Researcher: What is the starting design, and how does it sit on its target?

Modeller: It is a 65-residue minibinder against a winged helix DNA-binding protein, possibly just one domain of it. All structures and binding effects here are computed, not measured, and may be mistaken.

The target sequence is MATDTSDAVDNLEKELVTLARRLRGLQRTLSDEAHPDLEPAQYALLNHVEELAPVRMADLVAALEVDKGPVSRACARLEEEGLLKRAADKSDARATLLTLTAAGKRKLTAARKKRHKVIEDLLKDWSPAQVKTFATQVSKFNKLAD

The starting binder is MRKSLRELAKKLKEAAKEGKSSPYLASLLKQIFNYIIFHGGELDEDEEVEAEREAALAIAKMASQ

Predicted starting complex, target first:
């Protein structure tokens, strides 16, 4: 029982390391296309802002649990590119709120479509039932973080 | 001084060994993954691989509980 569990955990660890490396490789492929996709930091940021908006910078940084500097620089870059915007908080004049622009929403949607297509191609030989089972197990795993 | 990826990976390893809760481990995993995402151009490969291995082990242990 304990030995069987330890063997399964060891195999899972190896598979997760392999999966992480494959996903990083796919991300680089997306970045090398003639129409470049969002950089990893930009993609992560747009997704979090979409979920949390309207959101203060401090709250976004807290949700990401990462250093403020890199987050702030990535937000500034996205604002320069017209994908993110700031507005004053009417309830607190000292606060600014981040939201996606219409262009930011369209860019994020396109980036998601590219990633969905990559996943579809990877799983092209799987049955719908196999895909559903995999998604269910991933969902169970994700709830461990709750 | 800012956190380093190696420090986060060590903290995760210790927390997993001590049997810390899944939410606590998940927070450390989030910090590691977001560190890599936002500092990716500054990391050497050995540092990233080490952190990924510790993350994978912690994930596997959480899944086996």
């Amino acid at each position: 029982m304990a030995t069987d569990t330890s063997d399964a955990v060891d195999n899972l660890e190896k598979e997760l390391v392999t999966l992480a490396r494959r996903l990083r490789g796919l991300q680089r492929t997306l970045s090398d296309e003639a129409h470049p996709d969002l950089e990893p930091a930009q993609y992560a940021l747009l997704n979090h802002v979409e979920e949390l908006a309207p959101v203060r910078m401090a709250d976004l940084v807290a949700a990401l649990e990462v250093d403020k500097g890199p987050v702030s620089r990535a937000c500034a870059r996205l604002e320069e590119e017209g994908l993110l915007k700031r507005a004053a908080d009417k309830s607190d004049a000292r606060a600014t709120l981040l939201t996606l622009t219409a262009a930011g929403k369209r860019k994020l949607t396109a980036a998601r479509k590219k990633r969905h297509k990559v996943i579809e191609d990877l799983l092209k030989d799987w049955s719908p039932a196999q895909v559903k089972t995999f998604a269910t197990q991933v969902s169970k795993f994700n709830k461990l973080a709750d | 001084m800012r956190k380093s990826l190696r420090e986060l990976a060590k903290k995760l390893k210790e927390a997993a060994k001590e049997g810390k809760s899944s939410p606590y481990l998940a927070s450390l995993l989030k910090q590691i993954f977001n560190y890599i995402i936002f500092h990716g151009g500054e990391l050497d490969e050995d540092e990233e691989v080490e952190a990924e291995r510790e993350a994978a082990l912690a994930i596997a242990k959480m899944a086996s509980q």

The binder's second helix sets S27, K30, Q31 and N34 against the target's A63 to V66, with I37 and F38 on a neighbouring nonpolar patch. Its third helix runs along the target's L12, E13, L16 and V17, reaching R24 at one end and F141 at the other.

Researcher: What does A56V do, in the binder's third helix?

Modeller: It is predicted to be neutral. Valine rests on the target's L16 and V17 just as alanine does, while binder I59 loses touch with L16. The extra bulk finds no new partner, and the parent sequence keeps alanine.

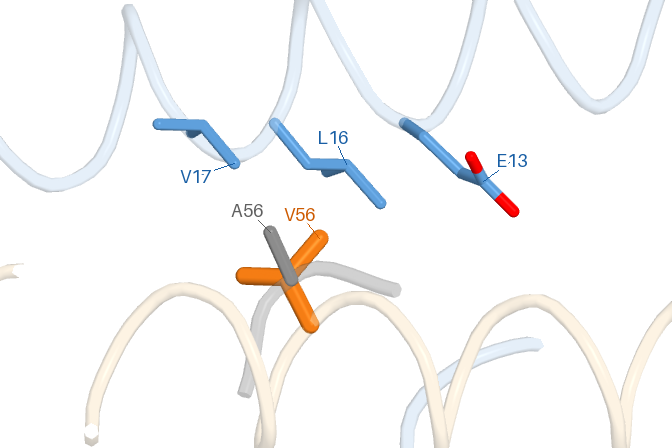
A56V beside target E13, L16 and V17, with the old side chain gray, the new one orange and target residues blue. The close-ups each come from a single predicted structure, whose polar contacts are dashed; only those that persist from model to model count as bonds in the text.

Researcher: And N34F, in the second helix?

Modeller: Predicted binding is weaker. Asparagine hydrogen-bonds to the backbone of target L64 and lies against V66. Phenylalanine cannot make that bond, and the mutant cannot be placed reliably on the target. N34 stays.

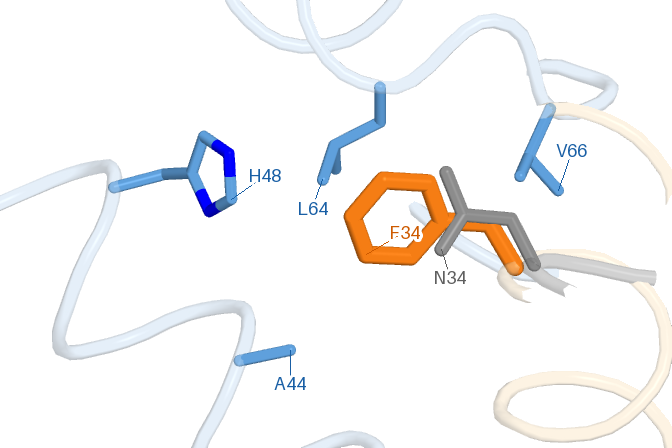
N34F with target A44, H48, L64 and V66.

Researcher: What about N34L?

Modeller: It is predicted to be deleterious too, again with an uncertain binding position. Leucine is close to asparagine in size but has no amide, which suggests that the lost hydrogen bond matters more than bulk. The mutation is dropped.

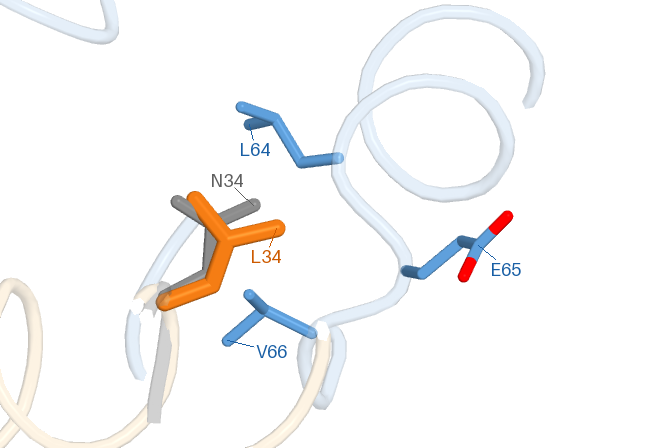
N34L with target L64, E65 and V66.

Researcher: How do S27Y, Q31R, N34F and E52Q fare together?

Modeller: This mutant has weaker predicted binding and is set aside. It replaces residues that hydrogen-bond to the target's E65 and L64 and form a salt bridge with R24, and no dependable arrangement emerges. N34F is unfavorable alone, so the other mutations cannot be judged from this.

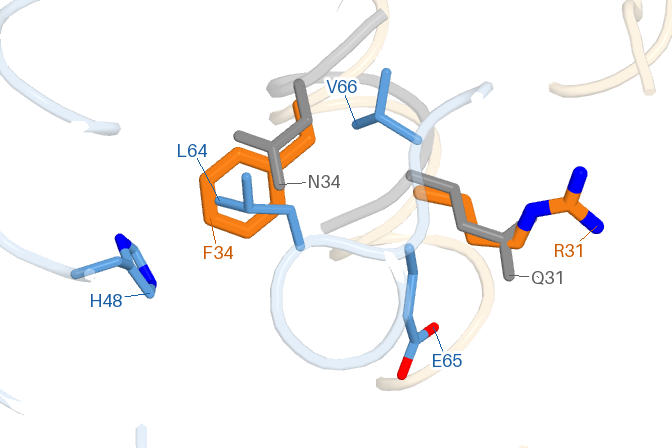
N34F and Q31R with target H48, L64, E65 and V66.

Researcher: What happens with I59T?

Modeller: Predicted binding is about unchanged. Threonine keeps isoleucine's contacts with target L16 and F141, and elsewhere binder E48 gains a salt bridge to target R28. The position seems to tolerate a smaller, more polar side chain, but the parent sequence stays as it is.

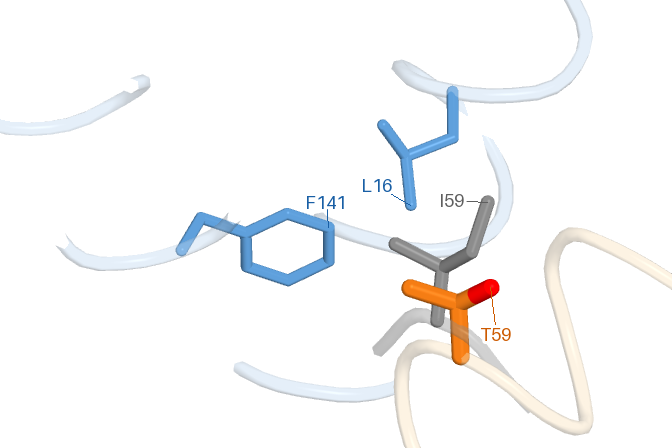
I59T with target L16 and F141.

Researcher: And M1S, at the binder's N-terminus?

Modeller: It is predicted to be beneficial, and the mutant becomes the parent sequence. Neither methionine nor serine stays in contact with the target. Binder F38 does add a contact with target A44, but how the mutation would cause that is unclear.

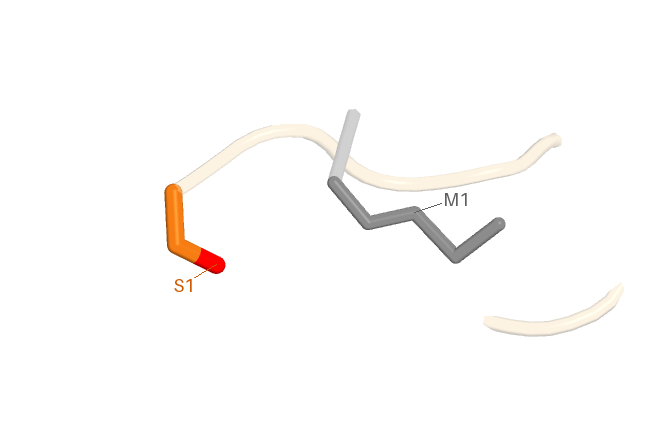
M1S, with the old binder laid onto the new pose and no target residue near enough to draw.

Researcher: What does I37T do?

Modeller: It weakens predicted binding. Isoleucine covers the target's P40 and A41, and with threonine the complex is no longer modelled reliably. A shorter side chain bearing a hydroxyl is probably a poor match for these nonpolar residues, so I37 is retained.

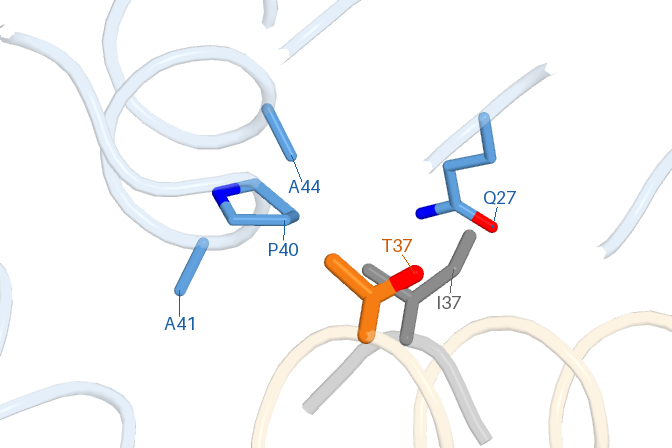
I37T with target Q27, P40, A41 and A44.

Researcher: How about L57F, in the third helix?

Modeller: Predicted binding is stronger, and F57 is carried forward. Both side chains lie against target E13. The ring may cover more of that glutamate's hydrocarbon stem, though the contacts themselves show no new partner.

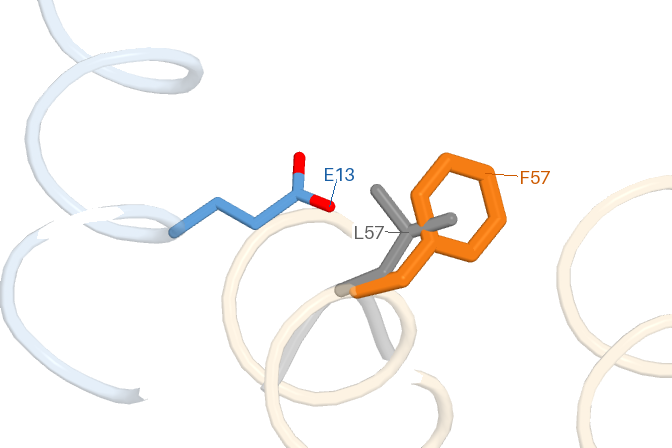
L57F with target E13.

Researcher: What does E52Q do by itself?

Modeller: On its own it is predicted to be neutral. Glutamate touches target A20 and forms a salt bridge with R24. Glutamine keeps the A20 contact, lies against R24 and hydrogen-bonds to it, apparently an adequate substitute. Binder K30 and E48 also settle against target E65 and R24, respectively. The parent sequence keeps E52.

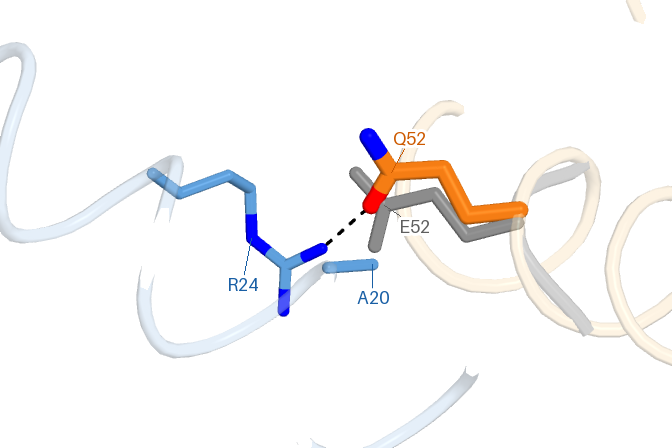
E52Q with target A20 and R24.

Researcher: And E48I, a turn earlier in that helix?

Modeller: The mutation is predicted to be beneficial and joins the parent sequence. Isoleucine only grazes target R24, as glutamate does, so the local contact explains little. Elsewhere, binder R2 comes against target D67 and binder K30 against E65, which may reflect a small shift in how the binder sits.

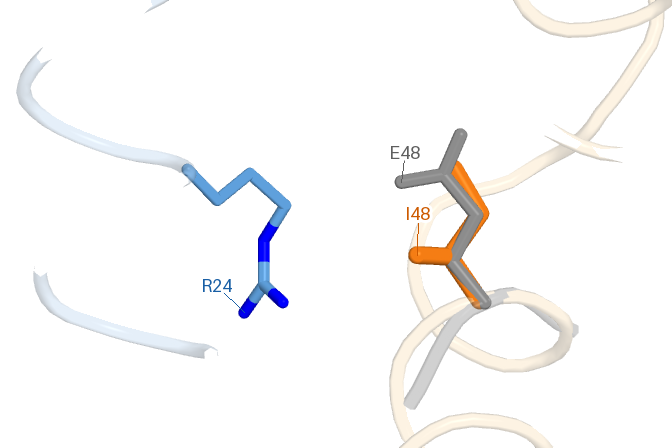
E48I with target R24.

Researcher: What comes of F57K?

Modeller: Predicted binding stays much the same. Lysine lies against target E13 as the ring does, with no salt bridge appearing despite the opposite charges. An aromatic residue therefore seems unnecessary, and a long side chain may be enough. F57 remains.

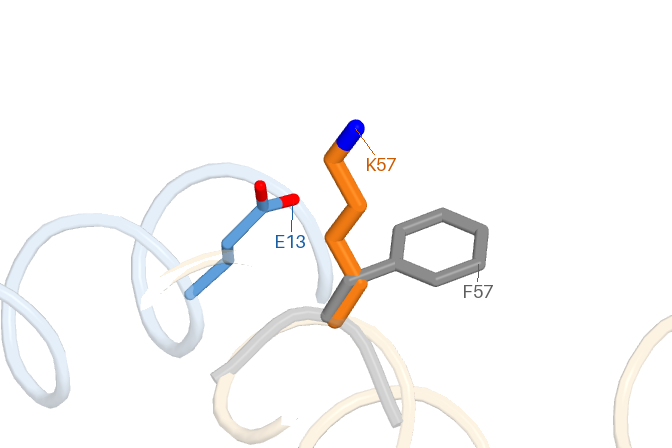
F57K with target E13.

Researcher: What about combining R2V, G40P, I59A and A63V?

Modeller: Together they give stronger predicted binding, and all four enter the parent sequence. Binder V63 sits firmly on target L12 and F141, which alanine only brushes. A59 keeps F141 but gives up L16, and binder A56 gains target V17. V2 abandons arginine's salt bridge to target D67, but also removes a positive charge near target R73. P40, like the glycine before it, has no lasting target contact, though it may stiffen its loop. No single mutation can take the credit.

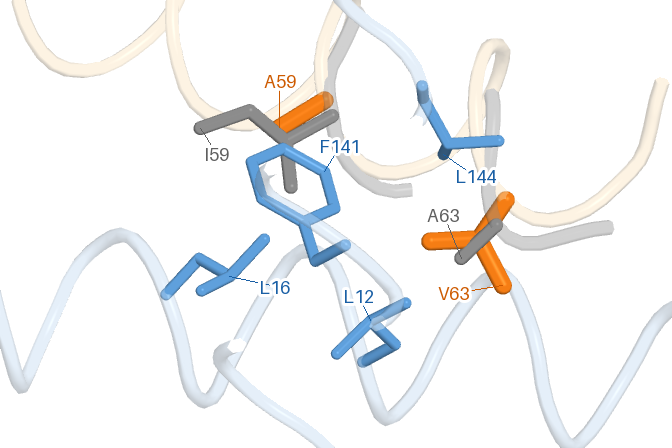
A63V and I59A with target L12, L16, F141 and L144.

Researcher: And S22Y, L29I, V49D and A59I as a set?

Modeller: The set is predicted to be deleterious and is not kept. On the binder, D49 forms salt bridges with target R21 and R24, where valine only skims R24, and I59 regains target L16. Y22 touches target L144 as serine does, and position 29 stays off the interface. Binder K30 gains target L64, but A26 loses target A145, A56 loses V17, and E45 loses its salt bridge to R28. Those losses may outweigh the gains, though no one mutation can be blamed.

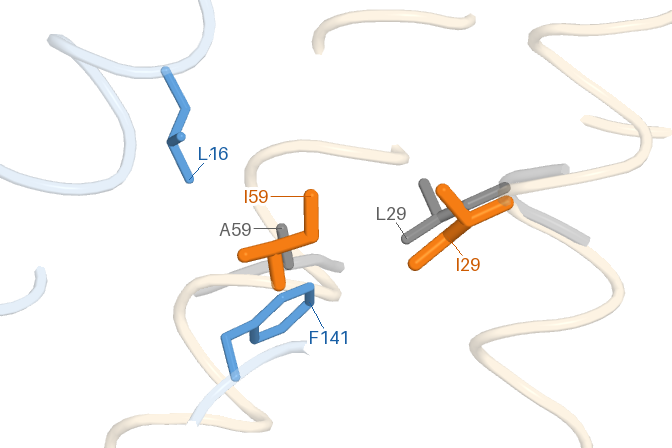
A59I and L29I with target L16 and F141.

Researcher: What does A59R do?

Modeller: Predicted binding is far weaker, so alanine stays. Arginine still touches target F141, and binder K30 and V63 pick up target L64 and L144. However, binder S22, I37 and F38 lose target L144, A41 and A74, respectively. A long, charged side chain probably fits badly in this nonpolar spot and disturbs the seating of the second helix.

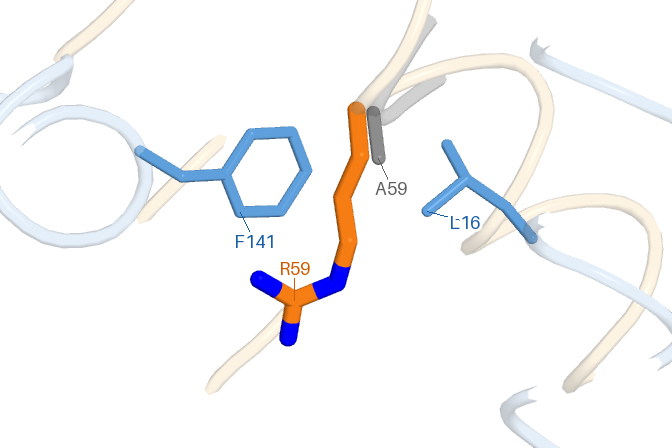
A59R with target L16 and F141.

Researcher: And V2H, near the N-terminus?

Modeller: That is predicted to be neutral. Valine makes only a glancing contact with target D67, and histidine has no persistent partner, so little seems to be at stake. The parent sequence keeps V2.

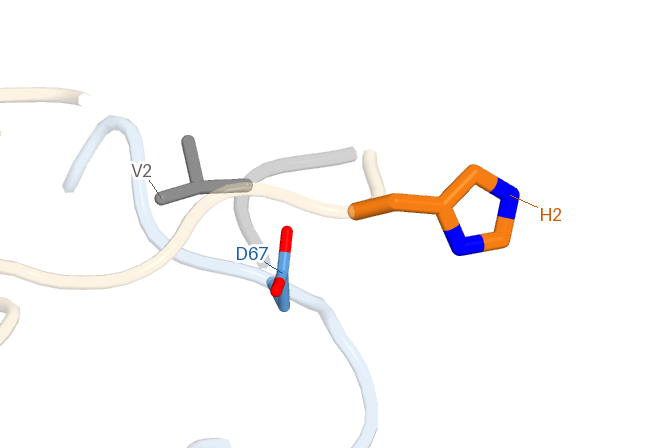
V2H with target D67.

Researcher: How does A60R fare?

Modeller: It is predicted to be deleterious and is dropped. Alanine rests on target E13. Arginine keeps that contact, reaches V9 and forms salt bridges with D10 and E13, while binder K30 gains target L64. These additions do not explain the outcome. Possibly the cost of confining a long, charged side chain and stripping away its water exceeds what the bridges return.

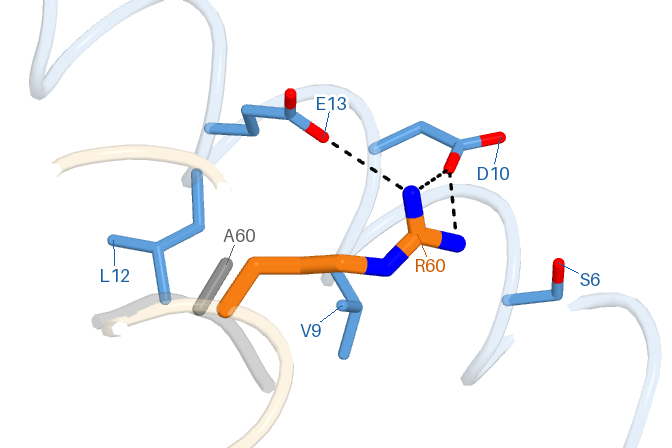
A60R with target S6, V9, D10, L12 and E13.

Researcher: What about A26E, E45F, E52W and R53L together?

Modeller: Predicted binding is much weaker, and the mutant is discarded. In the parent sequence, A26 touches target A145, E45 pairs with target R24 and R28, E52 touches A20 and pairs with R24, and R53 just reaches V17. The mutant has no trustworthy placement. Replacing both acids with aromatic rings leaves those arginines without their partners, a plausible cause, but the mutations are not separated.

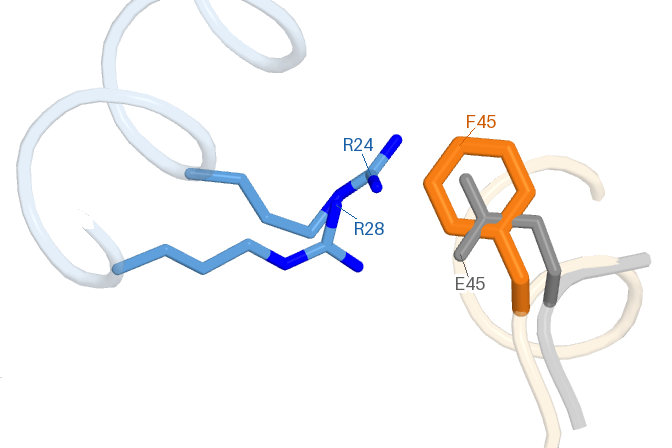
E45F with target R24 and R28, the mutant laid onto the earlier design's pose.

Researcher: Which design is best overall?

Modeller: The one carrying M1S, R2V, G40P, E48I, L57F, I59A and A63V. Its predicted binding is far stronger than the starting design's, and its interface is modelled with confidence.

Its sequence is SVKSLRELAKKLKEAAKEGKSSPYLASLLKQIFNYIIFHPGELDEDEIVEAEREAAFAAAKMVSQ

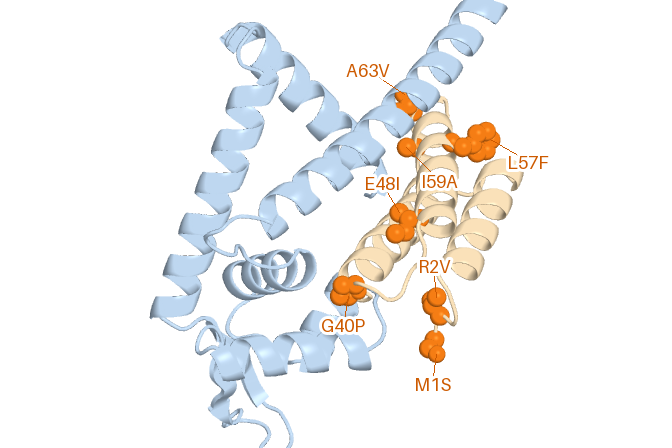
The final complex, with the target pale blue, the binder pale orange and side chains that differ from the start as orange spheres.

Researcher: So what does this target want from a binder?

Modeller: On the binder's second helix, the predictions favor an amide at 34 to bond with the backbone of target L64, and a sizeable nonpolar residue at 37 over target P40 and A41. Beside them, F38 sits among target A41, L45, L64, V66, P70, V71 and A74, while S27, K30 and Q31 engage target E65. Those four are never varied singly, so their importance is inferred from contacts.

On the third helix, the predictions favor compact residues at 56, 59, 60 and 63, facing target L12, E13, L16, V17 and F141. Phenylalanine or lysine serves at 57, against target E13. The target's R24 and R28 are met by binder E45 and E52, although glutamine also serves at 52, and isoleucine is preferred to glutamate at 48.

The predictions argue against nonpolar replacements at 34, threonine at 37 and arginine at 59 or 60, even where arginine adds salt bridges.